A tryptophan in a loop, flanked by the leucines and a methionine of nearby helices, marks this site on the cyanobacterial endoribonuclease YbeY.

The target sequence is: MANHELTVEVEVFGEAIAEVEAIAPATTWQTWLQTWLRQLAPTLSPIQAYELSLQFTTDAGIAALNRDFRQQDRPTDVLSFAGVDDTPLPLAVLATIPFNLGDLVISVETAQKQCDAHGHSLREELAWLAAHGLLHLLGWDHPDEAQLQAMWAMQRSLLASVGLSLPESAYVAETG

The starting binder is an antibody Fv: VH: QVQLQESGPGLVKPSQTLSLTCSFSGFSINNRGIRLGWIRQPSGKGLEWLAYILFNGAAFYNPSLKSRLTISKDTSKNQVSLKITSVTAADTAVYFCARQYGSPFDYWGQGTLVTVSS VL: DIQMTQSTSSLSASVGDRVTITCRASQRIGLNLAWYQQKPGKAVKLLIYYTFLLESGVPSRFSGSGSGTDYTLTISSLQQEDFATYFCQQGIYNTPTFGQGTKLEIK

Predicted structure:
């Protein structure tokens, strides 16, 4: 029997958590992120153990973070803060503790506006944004249209793995 | 833009240590998603992964060869090096340096042939 | 260790043919499967990563699929430049392993 199954511990919190708990409680986020990480199989942890935090906040809350850390004073849908490592950890230490992927921050208000515009549920939109943020924590980026399309294709596959899908008209990658 | 170039001795005698160097440009080894690794291919045969090194210096080795391998990086020179001790004729191969971004090896060097011969 | 098996070591085909190359993993590997192309005297090139994603610059006639333990690379209309050796690779558990390769030869 294989005993090297990937695990993740997800801390879920934030000022908008009550609305999110009603549609996707913390145990759901734990299950979804574990399923997604097992599919992606990152190799940052020698013991295949990860941790991350998932914060649900408001447009004002995420705009303050965007201004303070990205120097952009405007709301956004998701921010990803990869774990900071000022000093590389020895392999012996990495083998004893979960690897900190970092923090995901989602504006529930922006997510609600986006799912209304796209015609799907808030549950589906929050999952979409969390998958997007997770890929950024794993080092994915989309400086051009082709890379954005690759990220979105993976996000659809990840959502499908937990029984979710978005309408075909949502998040259609176009040039420009 | 991303470039990888292997250098090595060409010819090594049995029982000696084989030393290889990969010089790279167009990216930083310190990005958390990036690894540099070594893969070899004996003539007419498949690819065998040897080792890679992470942004934080952690090293991973092929378990069947681990006792003979050492990978290291020199960030100031944009280089990653591999040493293989106690070489035999079975170590004759083309040696590739490759960048791993996430899971796949997305950029490969041209390879350098190393022959182990007495 | 996870063994990757390409049961066909060589294939003969003609320009314009549809070609399918298969790869089997000794255990489930999720989406963590890549395909590479190697030509004599040339650098190895990534074609497909995460089972189905095309690397930048790879022609759309290449596609990948699979799940669980069974994976395929398909070339929908073979071109002269596609005659090469193709390798699959898994990258889970910090120990990448490769299939032994499938050489695609002109008929």
């Amino acid at each position: 029997m294989a005993n090297h199954e990937l695990t993740v511990e997800v801390e879920v919190f934030g000022e908008a958590i009550a609305e999110v708990e009603a549609i996707a409680p913390a145990t759901t986020w734990q299950t979804w992120l574990q399923t997604w990480l097992r599919q992606l199989a990152p190799t940052l942890s020698p013991i295949q153990a990860y941790e991350l935090s998932l914060q649900f906040t408001t447009d004002a809350g995420i705009a303050a973070l965007n201004r303070d850390f990205r120097q952009q004073d405007r709301p956004t849908d998701v921010l990803s803060f990869a774990g900071v490592d000022d000093t590389p950890l020895p392999l012996a230490v990495l083998a004893t503790i979960p690897f900190n992927l970092g923090d995901l921050v989602i504006s529930v208000e922006t997510a609600q506006k986006q799912c209304d515009a796209h015609g799907h549920s808030l549950r589906e939109e929050l999952a979409w944004l969390a998958a997007h943020g997770l890929l950024h924590l794993l080092g994915w980026d989309h400086p051009d249209e082709a890379q954005l399309q690759a990220m979105w294709a993976m996000q659809r596959s990840l959502l499908a793995s937990v029984g979710l899908s978005l309408p075909e008209s949502a998040y259609v990658a176009e040039t420009g | 833009q991303v470039q990888l170039q292997e250098s090595g001795p060409g010819l090594v005698k049995p029982s000696q240590t084989l030393s290889l160097t990969c010089s790279f440009s167009g990216f930083s080894i310190n990005n958390r998603g990036i690894r540099l690794g070594w893969i070899r291919q004996p003539s007419g045969k498949g690819l065998e992964w040897l080792a890679y090194i992470l942004f934080n210096g952690a090293a991973f080795y092929n378990p069947s060869l681990k006792s003979r391998l050492t990978i290291s990086k020199d960030t100031s020179k944009n280089q990653v090096s591999l040493k293989i001790t106690s070489v035999t004729a079975a170590d004759t191969a083309v040696y590739f340096c490759a960048r791993q971004y996430g899971s796949p090896f997305d950029y490969w060097g041209q390879g350098t042939l190393v022959t182990v011969s007495s | 260790d996870i063994q990757m098996t390409q049961s066909t070591s060589s294939l003969s085909a003609s320009v314009g043919d549809r070609v399918t190359i298969t790869c089997r993993a000794s255990q489930r590997i999720g989406l963590n499967l890549a395909w590479y192309q190697q030509k004599p005297g040339k650098a190895v090139k990534l074609l497909i990563y995460y089972t189905f994603l095309l690397e930048s610059g790879v022609p759309s006639r290449f596609s990948g699929s699979g799940s669980g333990t069974d994976y395929t690379l398909t070339i929908s209309s073979l071109q002269q430049e596609d005659f090469a050796t193709y390798f699959c690779q898994q990258g889970i558990y910090n120990t990448p392993t490769f299939g032994q390769g499938t050489k695609l030869e002109i008929k």

Binder residues carry the prefix VH or VL, and residues without a prefix belong to the target. Numbering runs sequentially along each chain and follows no antibody scheme. Every structure and outcome here is computed, and none has been confirmed by experiment.

Step 1 combines VH F60L, VL Y49V and VL F52V. In the starting design, VH F60 rests on P46, VL F52 lies against helix residues A153 and S157, and the framework residue VL Y49 grazes A150. The modelled interface deteriorates sharply, and the substitutions are dropped. No reliable pose emerges, so there are no new contacts to inspect. Trading aromatic rings for smaller side chains may remove too much packing surface, but no single substitution can be blamed.

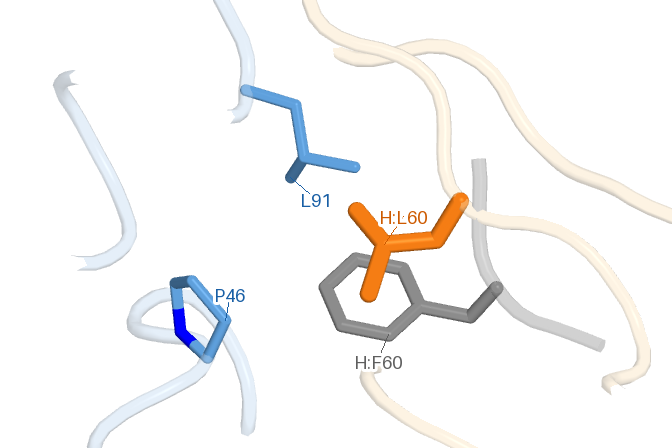
VH F60L is shown near P46 and L91, with the old side chain in gray, the new one in orange and target residues in blue. Each close-up shows one of several predicted models, with close polar atoms joined by dashes; the description keeps to bonds found in a majority of the models.

Step 2 pairs VH R35K with VH G102F. VH R35, in CDR-H1, leans on T43 and hydrogen-bonds to its side chain and backbone, while VH G102, in CDR-H3, has no lasting contact. The pair is predicted to be helpful and enters the working design. VH K35 loses the backbone bond but otherwise keeps hold of T43, and VH F102 settles against L138 and G139. A ring covering surface that glycine leaves bare is the likelier source of the gain, though neither substitution is tested alone.

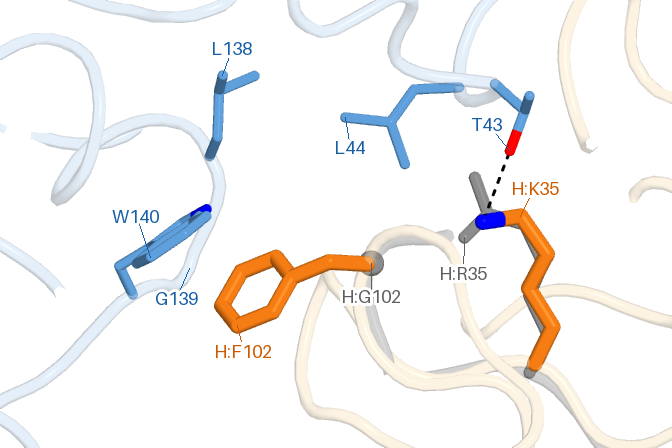
VH R35K and VH G102F are shown with T43, L138, G139 and W140.

Step 3 introduces VH Y52F and VL Y93R. VH Y52, in CDR-H2, only brushes T43. VL Y93, in CDR-L3, hydrogen-bonds to N3 and lies against N3, E5 and Q48. By the score, the variant is neither superior nor inferior, so the working design stands. VH F52 has no persistent contact, and VL R93 retains only Q48. Elsewhere, VH R32 gains a bond to the G83 backbone and VL N94 gains bonds to T43, while VH L54 leaves L44 and VL Y50 loses its bond to the L40 backbone. These shifts may cancel out.

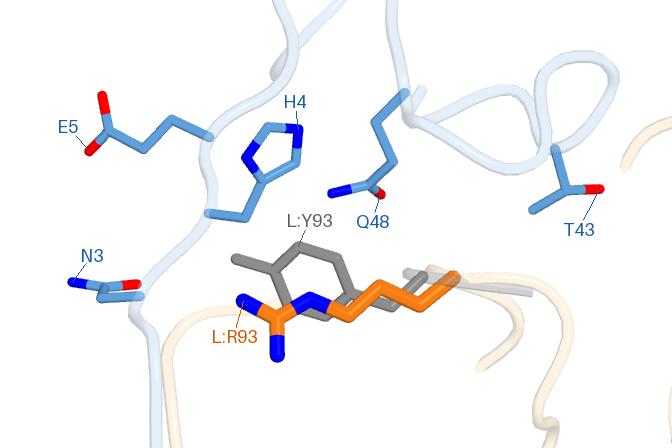
VL Y93R is shown beside N3, E5 and Q48.

Step 4 is VL Y50F, in CDR-L2. The tyrosine ring sits among L40, W140 and M154, and its hydroxyl bonds to the L40 backbone. Removing the hydroxyl is predicted to be harmless but brings no gain, and tyrosine stays. Phenylalanine keeps the same packing partners without the bond, and VH L54 slips off L44. The ring appears to matter more than the hydroxyl on this nonpolar patch.

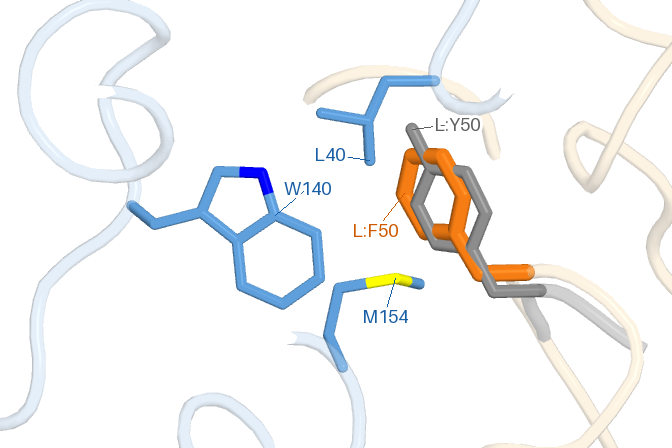
VL Y50F is shown among L40, W140 and M154.

Step 5 makes VH A58F in CDR-H2, where alanine just reaches L91. The modelled interface improves, and the substitution joins the working design. The new ring contacts P46 and helix residues L91, L94 and A95, and VH R32 picks up a bond to the G83 backbone. With no other substitution present, the credit belongs here. Phenylalanine probably fills a hydrophobic space that a methyl group cannot span.

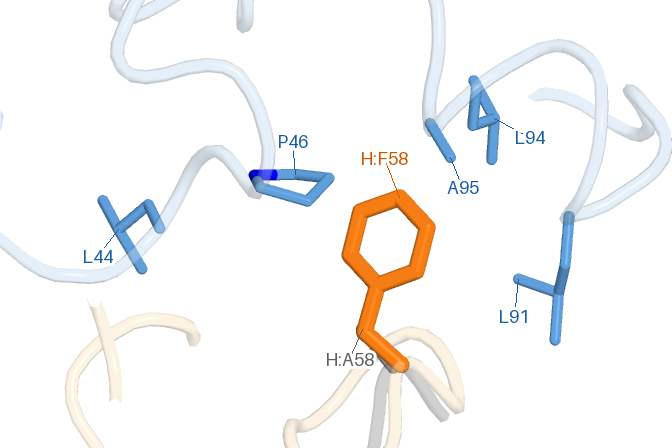
VH A58F is shown with P46, L91, L94 and A95.

Step 6 combines VH R32V, VH F58L and VH F102Y. VH R32, in CDR-H1, lies along A82 and F99 and bonds to the backbones of G83, N100, L101 and L137. VH F58 covers the patch around L91, and VH F102 now touches L138 and W140. The result is far inferior by the score and is discarded. The binder adopts a different pose, with VH V32 skimming E19 and Q112, VH L58 on A22, and VH Y102 against A16, E19, T58, V108 and E109. Losing the arginine's bonds may help dislodge it, but the substitutions' effects cannot be separated.

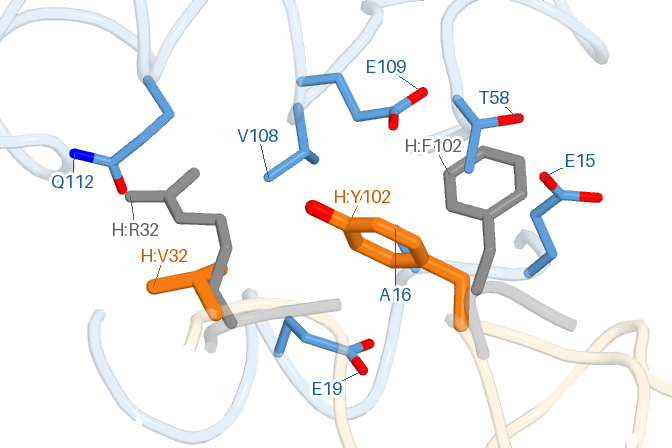
VH F102Y and VH R32V are shown near A16, E19, V108, E109 and Q112, with the earlier binder superimposed.

Step 7 takes VL Y93R alone. Here the tyrosine contacts N3, H4 and Q48 and bonds to the H4 backbone. The modelled interface holds level, and the working design is unchanged. Arginine keeps Q48 and forms a salt bridge with E5. That charge pair may merely repay the contacts lost near the target's N-terminus.

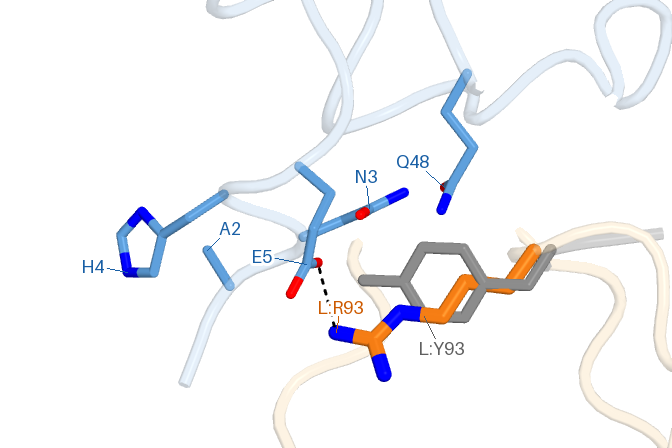
VL Y93R is shown with N3, H4, E5 and Q48.

Step 8 brings together VH Y52F, VH Y101F and VL G91K. VH Y101, in CDR-H3, bonds to the G139 backbone, while VH Y52 and the CDR-L3 residue VL G91 lie at the edge of T43. This set is predicted to be harmful and is not kept. VH F52 still brushes T43, VH F101 loses the G139 bond, and VL K91 presses on T43. In CDR-L1, VL L31 loses its backbone pairing with Q39, and VL N32 shifts from A41 to the Q39 backbone. The missing hydroxyl, crowding by lysine, or both could be responsible.

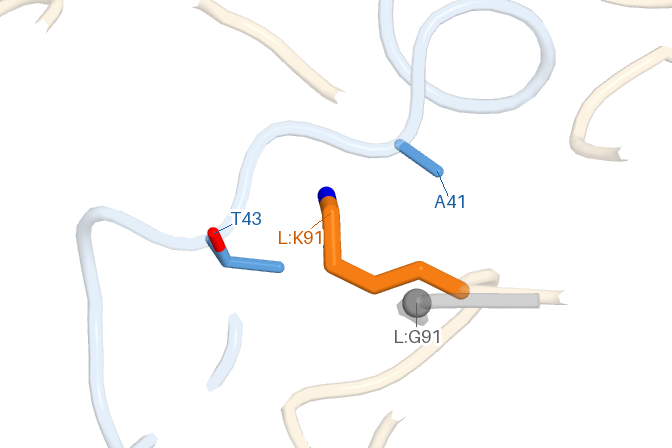
VL G91K is shown next to A41 and T43.

Step 9 is VL Q27H, replacing a CDR-L1 glutamine that hydrogen-bonds to N3. The score is essentially unmoved, and glutamine remains. Histidine makes no lasting contact with the target, which suggests that the bond to N3 contributes little.

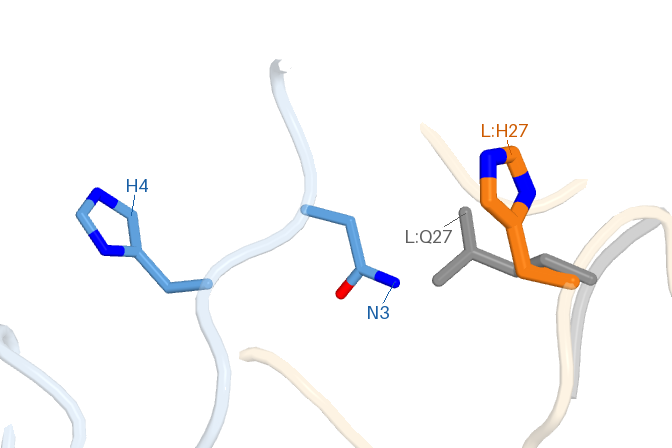
VL Q27H is shown near N3 and H4.

Step 10 makes VH R32Q, at the arginine that lies on A82 and F99 and bonds to the backbones of G83, N100, L101 and L137. The modelled interface deteriorates, so arginine is retained. Glutamine bonds to the backbones of G83, V84 and D86 and touches V84, P88 and F99. Its neighbours shift too: VH F55 moves from F99 to P88, VH N56 bonds to the L89 backbone, and VH K35 and VH L54 lose their packing on T43 and L44 respectively. Arginine's length and positive charge probably suit a cluster of backbone carbonyls that the shorter, neutral glutamine cannot bridge.

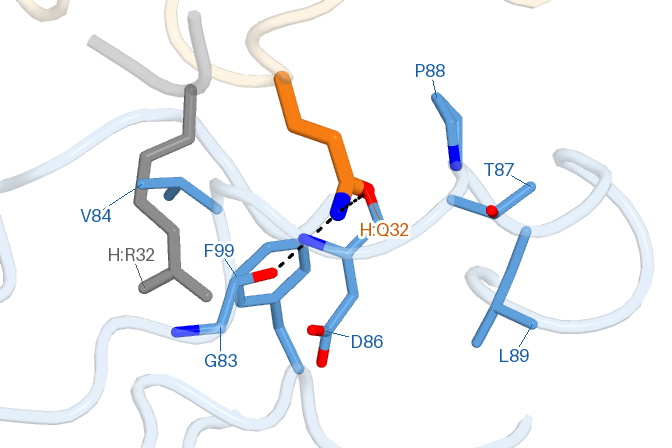
VH R32Q is shown with G83, V84, D86, P88 and F99.

Step 11 combines VH R32G, VH Q100L and VL Y93F. VH R32 holds the same backbone network, VH Q100 in CDR-H3 grazes T43, and VL Y93 contacts N3, H4 and Q48. The combination is predicted to be very harmful and is set aside. The binder cannot be placed with confidence, so contacts offer no explanation. The result fits the other replacements of VH R32, although the accompanying substitutions may contribute.

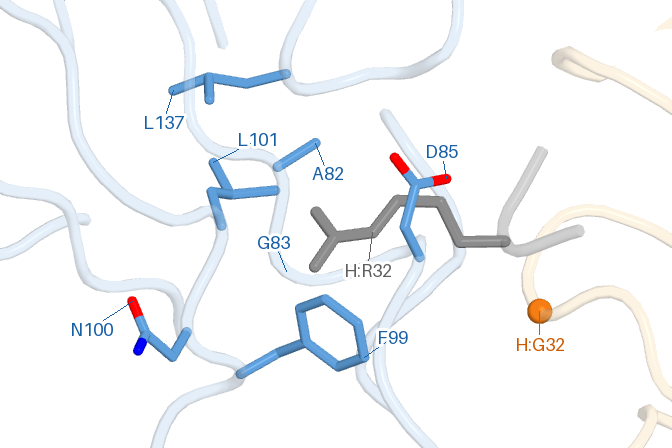
VH R32G is shown with A82, G83, F99, N100, L101 and L137.

Step 12 introduces VH L36V, VH F55Y and VH S103N. VH F55, in CDR-H2, rests against D85 and F99. Neither VH L36 in CDR-H1 nor VH S103 in CDR-H3 touches the target consistently. Superior by the score, this variant becomes the working design. VH Y55 keeps the ring's contacts and adds a hydrogen bond to D85, and VH N103 reaches the L40 backbone with another. VH V36 stays out of contact, and VL Y93 leaves N3. The added polar bonds plausibly explain the gain, but their shares are unknown and an indirect effect of valine is possible.

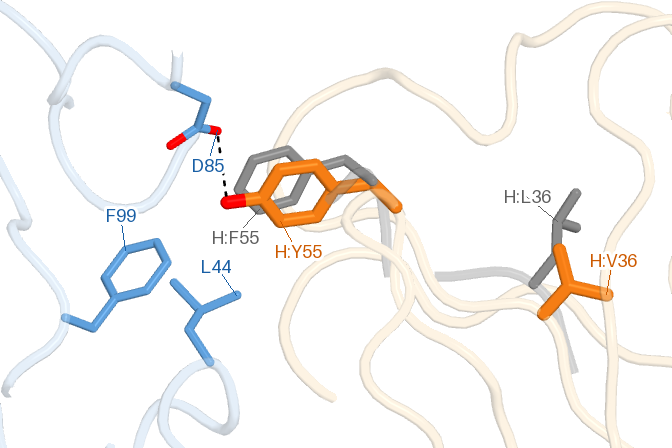
VH F55Y and VH L36V are shown with L44, D85 and F99.

Step 13 is VH G33A, at a CDR-H1 glycine in faint contact with L44. The added methyl group is predicted to be harmless, with no benefit, and is not carried forward. Alanine brushes L138 and G139, while VH R32 loses its packing on A82. The new contact seems too light to matter.

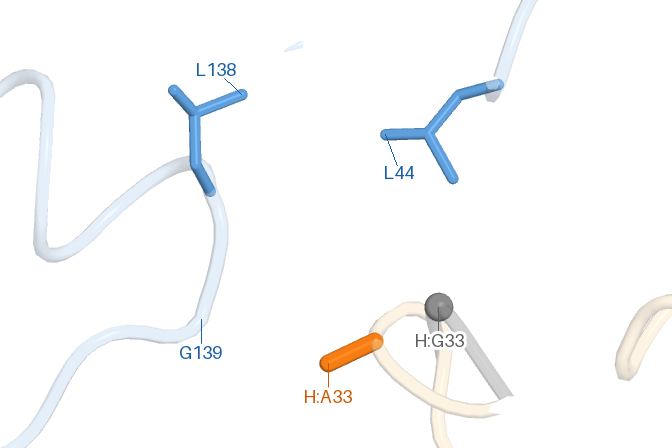
VH G33A is shown near L44, L138 and G139.

Step 14 makes VL N94M in CDR-L3, where asparagine sits against T43 and bonds to the S45 backbone. The modelled interface neither improves nor deteriorates, and asparagine stays. Methionine keeps only the T43 contact. VH N103 gains a bond to the A41 backbone, VL N32 gains one to the Q39 backbone, and VL Y49 meets W140. Meanwhile the bonds from VH Y55 to D85, VH Y101 to G139 and VL L31 to Q39 disappear. The rearrangement looks like an even trade.

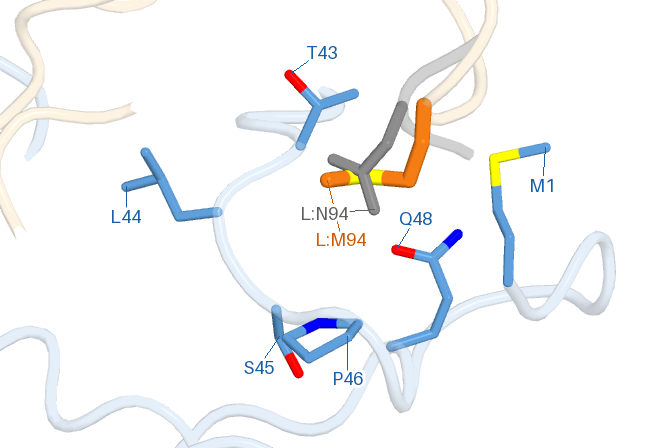
VL N94M is shown beside T43, S45 and P46.

The best design overall comes from step 12 and is far superior to the start by the score, with a confidently predicted interface. Its substitutions all lie in VH, namely R35K, L36V, F55Y, A58F, G102F and S103N.

Its sequence is: VH: QVQLQESGPGLVKPSQTLSLTCSFSGFSINNRGIKVGWIRQPSGKGLEWLAYILYNGFAFYNPSLKSRLTISKDTSKNQVSLKITSVTAADTAVYFCARQYFNPFDYWGQGTLVTVSS VL: DIQMTQSTSSLSASVGDRVTITCRASQRIGLNLAWYQQKPGKAVKLLIYYTFLLESGVPSRFSGSGSGTDYTLTISSLQQEDFATYFCQQGIYNTPTFGQGTKLEIK

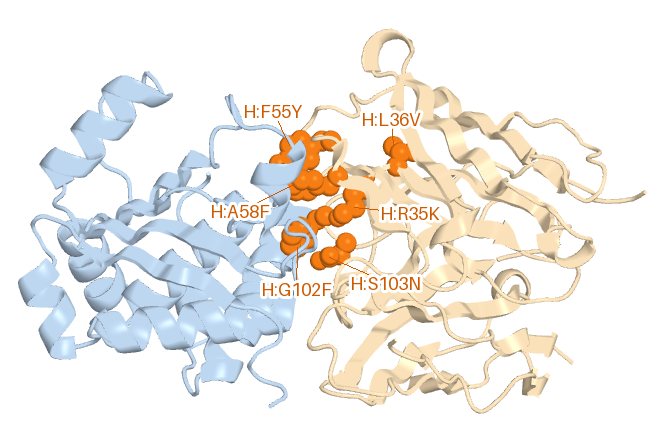
The whole final complex is shown with the target in pale blue, the binder in pale orange and the side chains that differ from the start as orange spheres.

Against this target, the predictions favor aromatic rings on the nonpolar patches and polar side chains that reach exposed backbone. The clearest evidence supports arginine at VH 32, facing the backbone around G83 and L101, and phenylalanine at VH 58, covering P46, L91, L94 and A95. Lysine at VH 35 on T43 and phenylalanine at VH 102 on L138 are favored as a pair. Tyrosine at VH 55 beside D85 and asparagine at VH 103 beside L40 are supported only as a group with VH V36. At VL 50, either tyrosine or phenylalanine serves against W140, while the alternatives tried at VH 33, VL 27, VL 93 and VL 94 make little difference.

The predictions argue chiefly against shortening VH R32. With less certainty about which substitution is at fault, they also disfavor stripping the rings from VH F60, VL Y49 and VL F52 together, and placing lysine at VL 91 while removing the hydroxyl of VH Y101.